The target is RNA 2',3'-cyclic phosphodiesterase from an uncultured Gammaproteobacteria bacterium.

Target sequence: MPRRLFVALWPDAKVRHELTMLQARPEIRAADGRTVPAKNIHMTFRFLGDVEASQQGALEARLAEFVFEPVTLTLDRVRYWPGPGILWLGPRKTPRALSVAVQRLSNQLRALGYRADRRGFKAHVTLARDARAAKHFVFSPVTWHAETMVLAASERLPEGARYTVLV

Starting minibinder sequence: MKVKKEKLPDGRYRLTAPVDPDAVYELEIHYADGDIATWRLSKKELKKFMGSTLPPEFAEEIKRATLRLLSR

Computed backbone of the complex, before any changes:
């Protein structure tokens, strides 16, 4: 049975809490979107799509051996993607170490037969979906010492997405 | 191709471009503060992007935007 898999950075409890405090700001709430539940907040490195059960073991094994060197992210820009209505938080500039890690991951995934993601990489954390654009506001940047890269499965439920960390 | 900002009677803006609705495009947004974001839009996402409107403050945040055809 195939599962929808993705590789992501997973925030620790402190960073996760700071992100929920940002989602609660009046400017974000006024955008009238569906905020991402605290348990689901993450930064995607690579979406893999539907992965057959026969391939999942090889992915898990490869990612368990992948050395992710910690990267410090300064998340200081709230932006909006018109169309799907996504409010997102990102760094003004993507750290070089993060870009290198994404490229190294892409190389490992290519060895397993996964071609480069056509969508490219943009460092971002989704705060809300189906939202209107938020007005600009001043906020304290969220500093995230990212140490944890995971392989996760996405399951669509009536109440929203459920993510399960596999590695 | 250049994405145009069309001001509407109610003060909101619509983003327009002569797109092929069955094609895949890369959207590149240049923000007023110099940040640049690129996104590959699926056909579904392209439809939502072209059908939405923006309040003026967000439209001002977008310095310019372009679409580049990737495939049909």
């Amino acid at each position: 049975m195939p599962r929808r898999l993705f590789v992501a950075l997973w925030p620790d409890a402190k960073v996760r809490h700071e992100l929920t405090m940002l989602q609660a700001r009046p400017e974000i709430r006024a955008a009238d979107g569906r905020t991402v539940p605290a348990k689901n907040i993450h930064m995607t490195f690579r979406f893999l799509g539907d992965v057959e059960a026969s391939q999942q073991g090889a992915l898990e094994a490869r990612l368990a051996e992948f050395v992710f060197e910690p990267v410090t992210l300064t998340l200081d820009r709230v932006r909006y993607w018109p169309g799907p209505g996504i409010l997102w938080l990102g760094p003004r500039k993507t750290p070089r170490a993060l870009s290198v890690a994404v490229q190294r991951l892409s190389n490992q995934l290519r060895a397993l037969g996964y071609r480069a993601d056509r969508r490219g990489f943009k460092a971002h954390v989704t705060l809300a979906r189906d939202a209107r654009a938020a007005k600009h506001f001043v906020f304290s940047p969220v500093t995230w010492h990212a140490e944890t890269m995971v392989l996760a499965a996405s399951e669509r439920l009536p109440e929203g997405a459920r993510y399960t960390v596999l590695v | 191709m250049k994405v145009k900002k069309e001001k509407l009677p109610d003060g909101r803006y619509r983003l327009t471009a002569p797109v092929d609705p069955d094609a895949v495009y890369e959207l590149e947004i240049h923000y007023a503060d110099g940040d640049i974001a690129t996104w590959r839009l699926s056909k579904k996402e392209l439809k939502k992007f072209m059908g939405s409107t923006l309040p003026p403050e967000f439209a001002e945040e977008i310095k310019r935007a372009t679409l580049r055809l990737l495939s049909r």

All structures and binding effects described here come from computation, not measurement.

## Variant 1: L15

The first replacement was L15->F, in the binder's second strand, where leucine only grazed target P82. Once it was made, the predicted interaction was undermined, and the starting sequence remained the working design. No reliable pose emerged; the larger ring may have fitted poorly.

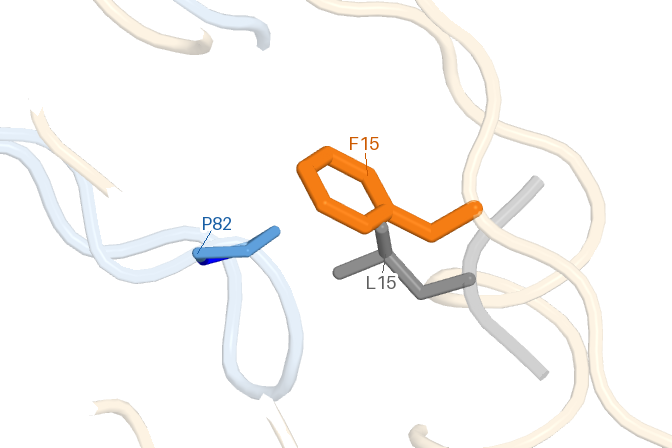
L15->F near target P82, with the old side chain gray, the new one orange and target residues blue. Only one of the repeated predictions is pictured each time, with dashes for its possible hydrogen bonds; some don't hold up in repeat predictions, and the text doesn't count them.

## Variant 2: E45, K48, F58

This variant combined E45->D, K48->N and F58->Y in the binder's helices. E45 had formed a salt bridge with target R119, K48 had touched G83, and F58 had rested against Y80, P82 and A133. Predicted binding was on par with the working design, which was retained. D45 gave up the bridge and lay against target G83 and P84, while N48 and Y58 hydrogen-bonded to the backbones of G83 and A134, respectively. Gains and losses may have cancelled.

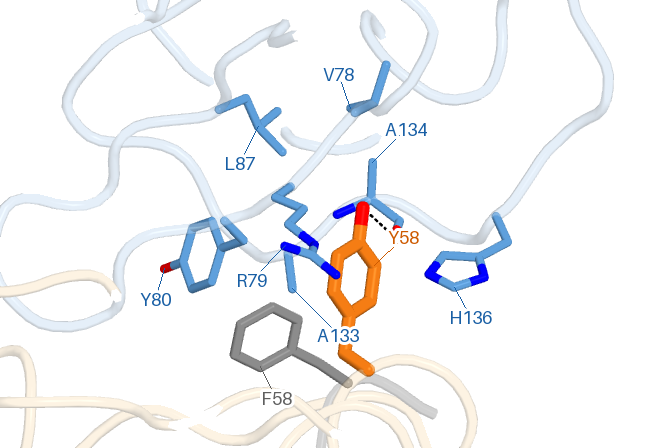
F58->Y with target R79, Y80, A133, A134 and H136.

## Variant 3: Y31

Y31->H altered a third-strand tyrosine that lay against target R79. The modelled interface became weaker, and tyrosine stayed. The binder's placement was uncertain, but histidine's smaller ring plausibly offered the arginine less surface.

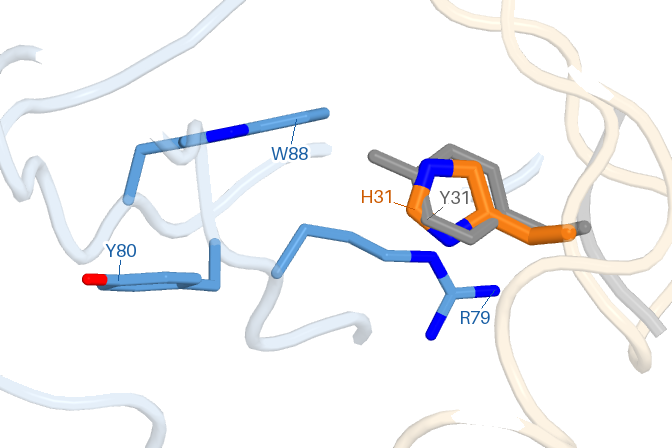
Y31->H, overlaid on the earlier pose, with target R79, Y80 and W88.

## Variant 4: E45, P55, E57, F58

Next came E45->Y, P55->E, E57->L and F58->P. Binder E45 had paired with target R119, P55 and F58 had shared A133, and E57 had touched K135. Introducing them gave looser predicted binding, so none was kept. No dependable pose was found. Proline may have disrupted the second helix, though its effect was not isolated.

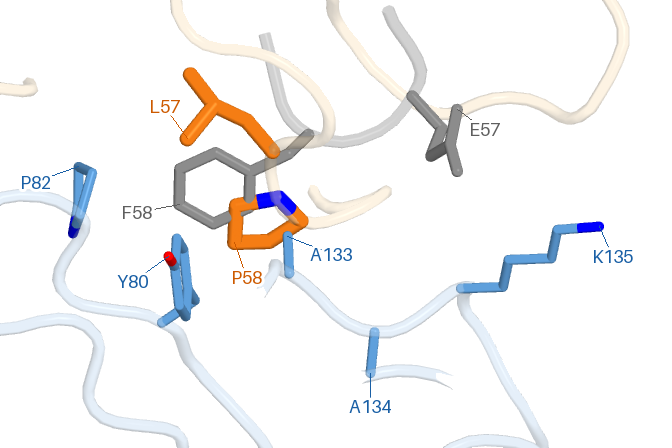
F58->P and E57->L with target Y80, P82 and A133 to K135.

## Variant 5: D33, F49, E61

D33->W, F49->Y and E61->S were made together. Binder D33 had formed salt bridges with target R77 and R79, F49 had contacted P82, and E61 had engaged R79 and H136. The computed interaction was undermined, and the variant was dropped. Its contacts were unresolved, but stripping acidic partners from R79 was a plausible cost.

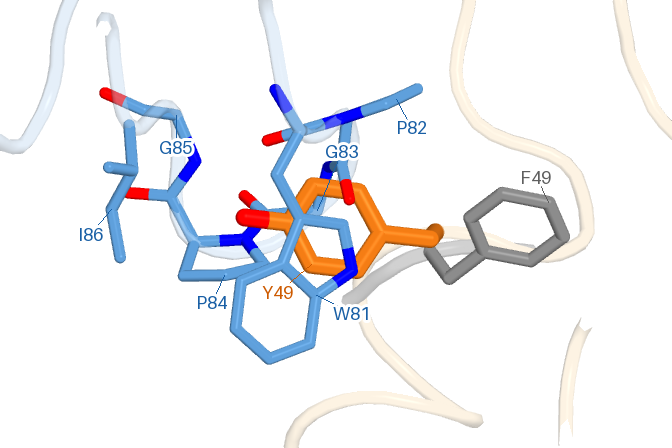
F49->Y, overlaid on the earlier pose, with target W81 to I86.

## Variant 6: L41, K48, F49, E61

This set comprised L41->D, K48->R, F49->V and E61->L. Binder L41 had no steady target contact, K48 and F49 had met the target's P82–G83 loop, and E61 had bridged to R79. Predicted binding was worse than that of the working design, which stood. The model could not place this variant confidently. Leucine could not reproduce the salt bridge, and aspartate at 41 may have disturbed the fold.

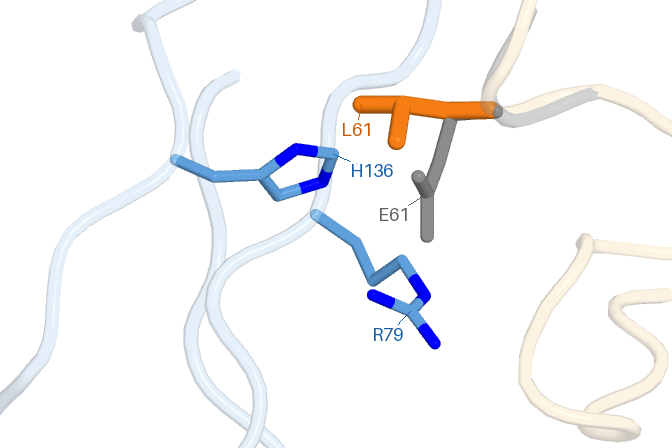
E61->L, overlaid on the earlier pose, with target R79 and H136.

## Variant 7: T38, W39, E45, T66

The replacements were T38->K, W39->D, E45->D and T66->S. Neither threonine had steadily touched the target; W39, in the fourth strand, had leaned on target W81, and E45 had paired with R119. The predicted interface became stronger, and this became the working design.

Binder D39 took over the salt bridge to R119 while still touching W81. D45 lay against target G83 and P84, K38 grazed W81 and R119, and S66 made no steady contact. Binder R40 also lost its close approach to the like-charged target R118. Better charge matching probably helped, although no replacement could be credited alone.

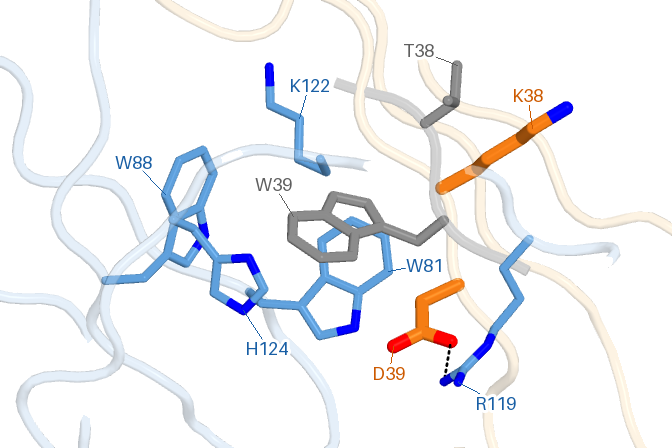
W39->D and T38->K with target W81, R119 and K122.

## Variant 8: L15, D33, E57

L15->N, D33->N and E57->L followed. Binder L15 had brushed target P82, D33 had paired with R77 and R79, and E57 now touched H136. The result was much looser predicted binding, and all were discarded. No trustworthy pose was available, but asparagine at 33 kept roughly aspartate's shape without its charge, a likely liability beside arginines.

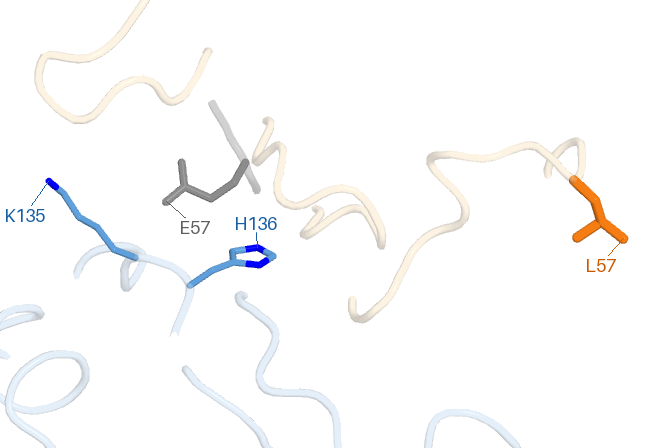
E57->L, overlaid on the earlier pose, with target K135 and H136.

## Variant 9: L15, I29, D39

L15->R, I29->V and D39->E all fell in binder strands. L15 had skimmed target P82, I29 had contacted W81 and P82, and D39 had touched W81 and bridged to R119. Once they were made, the modelled interaction was undermined, leaving the working design unchanged. The pose was uncertain. Since glutamate preserved the charge, its extra length or the other replacements may have been responsible.

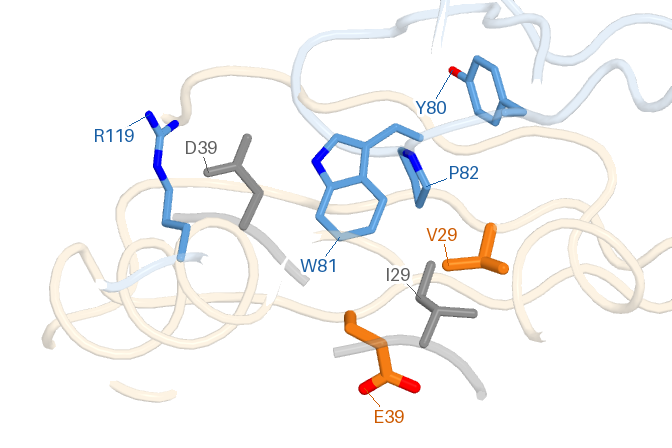
D39->E and I29->V, overlaid on the earlier pose, with target W81, P82 and R119.

## Variant 10: D35

D35->S changed a fourth-strand aspartate that formed salt bridges with target R79 and K122. Predicted binding was far worse than the working design's, so aspartate remained. Although no credible pose resulted, this lone replacement suggested that a neutral hydroxyl could not stand in for a carboxylate among basic residues.

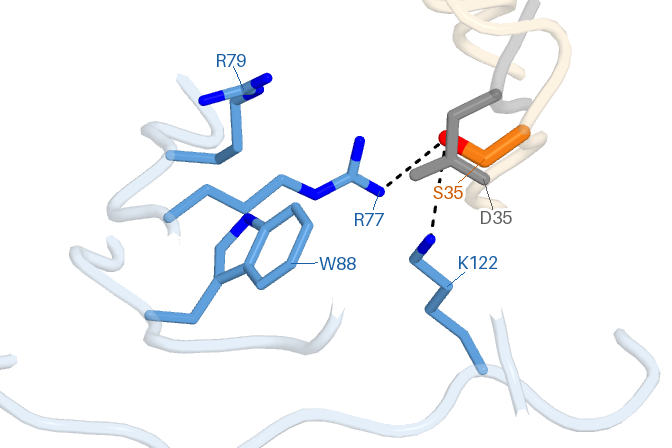
D35->S with target R77, R79, W88 and K122.

## Variant 11: F58

F58->Q changed a second-helix ring that now contacted target R79, Y80, A133, A134 and H136. The computed interface became much stronger, and the variant became the working design.

Q58 hydrogen-bonded to the backbone of target A134 and rested against H136, while binder I36 regained a backbone hydrogen bond to target K122. A slimmer polar side chain may have let the binder seat better. The bond to A134 may not explain everything, since Y58 also made one in variant 2, amid other replacements, without a net gain.

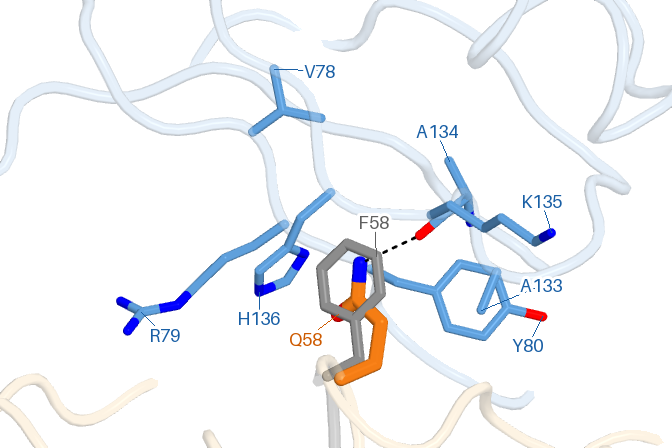
F58->Q with target R79, Y80 and A133 to H136.

## Variant 12: L27, I29, I36

This variant carried L27->W, I29->L and I36->D. Binder L27 and I29 had rested on target W81, I29 also on P82, and I36 had bonded through its backbone to K122. Introducing them gave far looser predicted binding, and they were set aside.

W27 reached target P84 and D36 added a salt bridge to K122. However, L29 only grazed W81 and P82, binder D39 lost W81, and E61 lost its hydrogen bond to H136. Poorer fit around W81 may have outweighed the added charge pair.

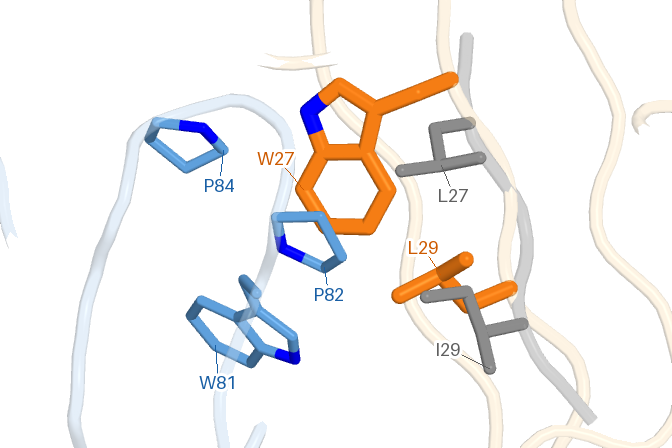
L27->W and I29->L with target W81, P82 and P84.

## Variant 13: T16, K43, P55

T16->V, K43->P and P55->F came next. Of these binder residues, only P55, in the loop before the second helix, had steadily touched the target, at A133. The predicted interaction was strengthened, making this the working design.

F55 spread across target A133, A134 and K135, plausibly burying more surface. V16 and P43 made no steady target contact, but could have contributed through the fold.

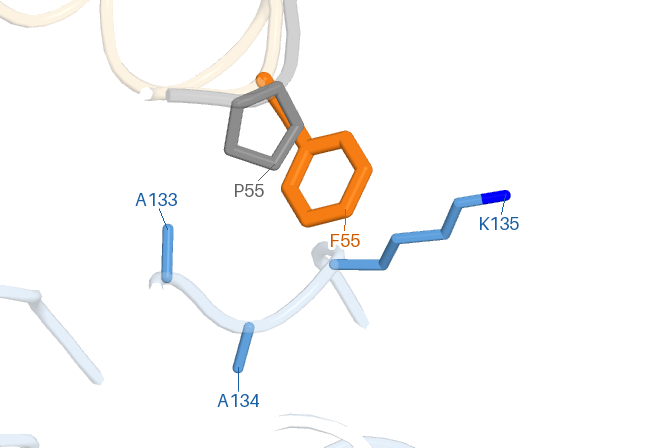
P55->F with target A133, A134 and K135.

## Variant 14: P18, K38, F55

P18->E accompanied the reversions K38->T and F55->P. Binder P18 had no steady target contact, K38 had touched target R119, and F55 had covered A133 to K135. Predicted binding was far worse than that of the working design, which was kept. The pose was unresolved. The decline fitted a useful role for F55, without separating it from the other changes.

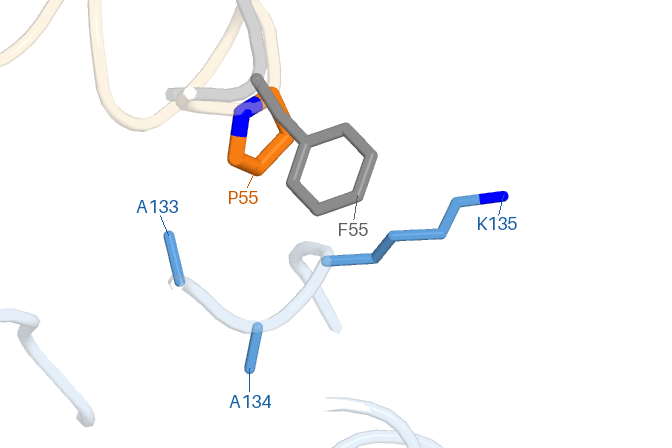
F55->P with target A133, A134 and K135.

## Variant 15: D35

D35->S was tried in the updated binder, where the aspartate paired with target R77 as well as R79 and K122. The modelled interface became much weaker, and D35 stayed. Again no convincing pose emerged, reinforcing the inference that this basic cluster needed a negative charge.

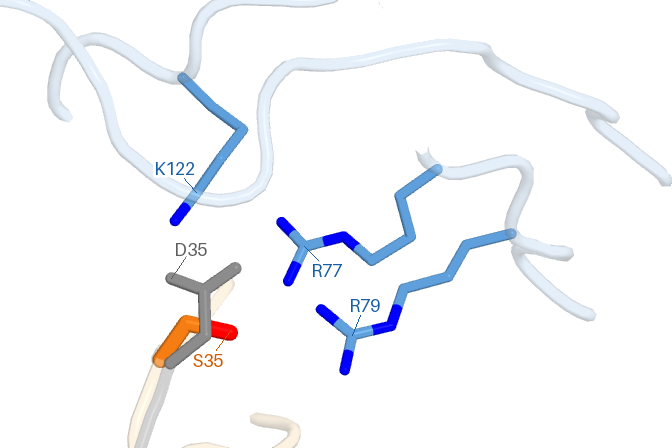
D35->S, overlaid on the earlier pose, with target R77, R79 and K122.

## Variant 16: L15, L27, I29, E57

The replacements were L15->N, L27->A, I29->L and E57->D. Binder L15 had by now settled against target P82, L27 and I29 against W81, and E57 against H136. Together they gave much looser predicted binding and were not adopted. A27 and L29 still touched W81, but N15 and D57 only brushed their partners. Losing nonpolar bulk may have loosened both the interface and the binder's core.

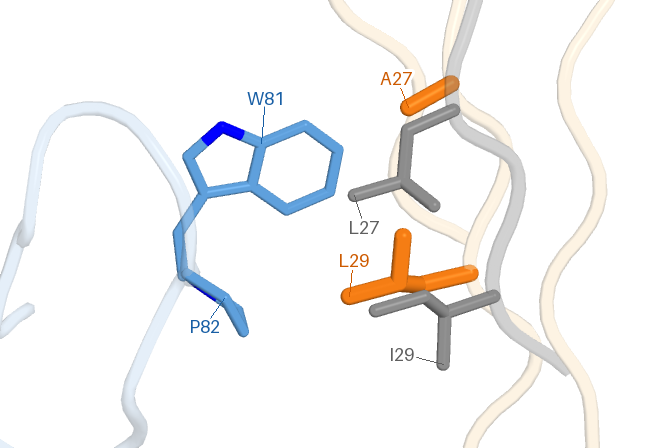
I29->L and L27->A with target W81 and P82.

## Variant 17: A37, K38, K48

A37->K, K38->N and K48->E were combined. Binder A37 had touched target W81, K38 had touched R119, and K48 had met G83 and formed a salt bridge with D130. The predicted interaction was severely undermined, and the working design stood. No pose could be trusted, but K37 may have crowded W81, and E48 may have repelled D130.

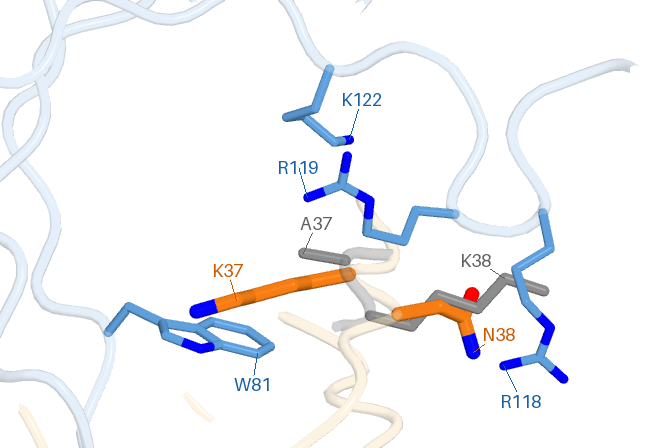
A37->K and K38->N, overlaid on the earlier pose, with target W81, R118, R119 and K122.

## The final design and the target's preferences

The best design was variant 13, carrying T16->V, T38->K, W39->D, K43->P, E45->D, P55->F, F58->Q and T66->S. It was predicted to bind far better than the start, with a confidently modelled interface.

Final sequence: MKVKKEKLPDGRYRLVAPVDPDAVYELEIHYADGDIAKDRLSPKDLKKFMGSTLFPEQAEEIKRASLRLLSR

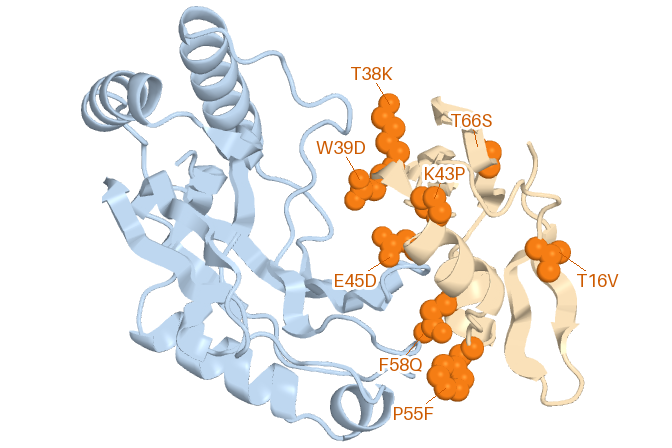
The final complex, with the target pale blue, the binder pale orange and side chains differing from the start as orange spheres.

The predictions favor acidic residues facing the target's basic ones: binder D33, D35 and E61 at the R77, R79 and K122 cluster, and D39 at R119. Binder K48 supplies the opposite charge for target D130. They also favor nonpolar side chains at binder 15, 27, 29, 37 and 49 around target W81 and P82, and tyrosine at 31 against R79. Along target A133 to H136, they favor phenylalanine at 55 and glutamine at 58.

The clearest things to avoid are losing the charge at 35 and swapping tyrosine for histidine at 31 or leucine for phenylalanine at 15, each of which weakened predicted binding on its own. Neutralizing D33 or E61, reshaping the residues around target W81 and reversing the charge at 48 also look unfavorable, though these were tested only in combinations.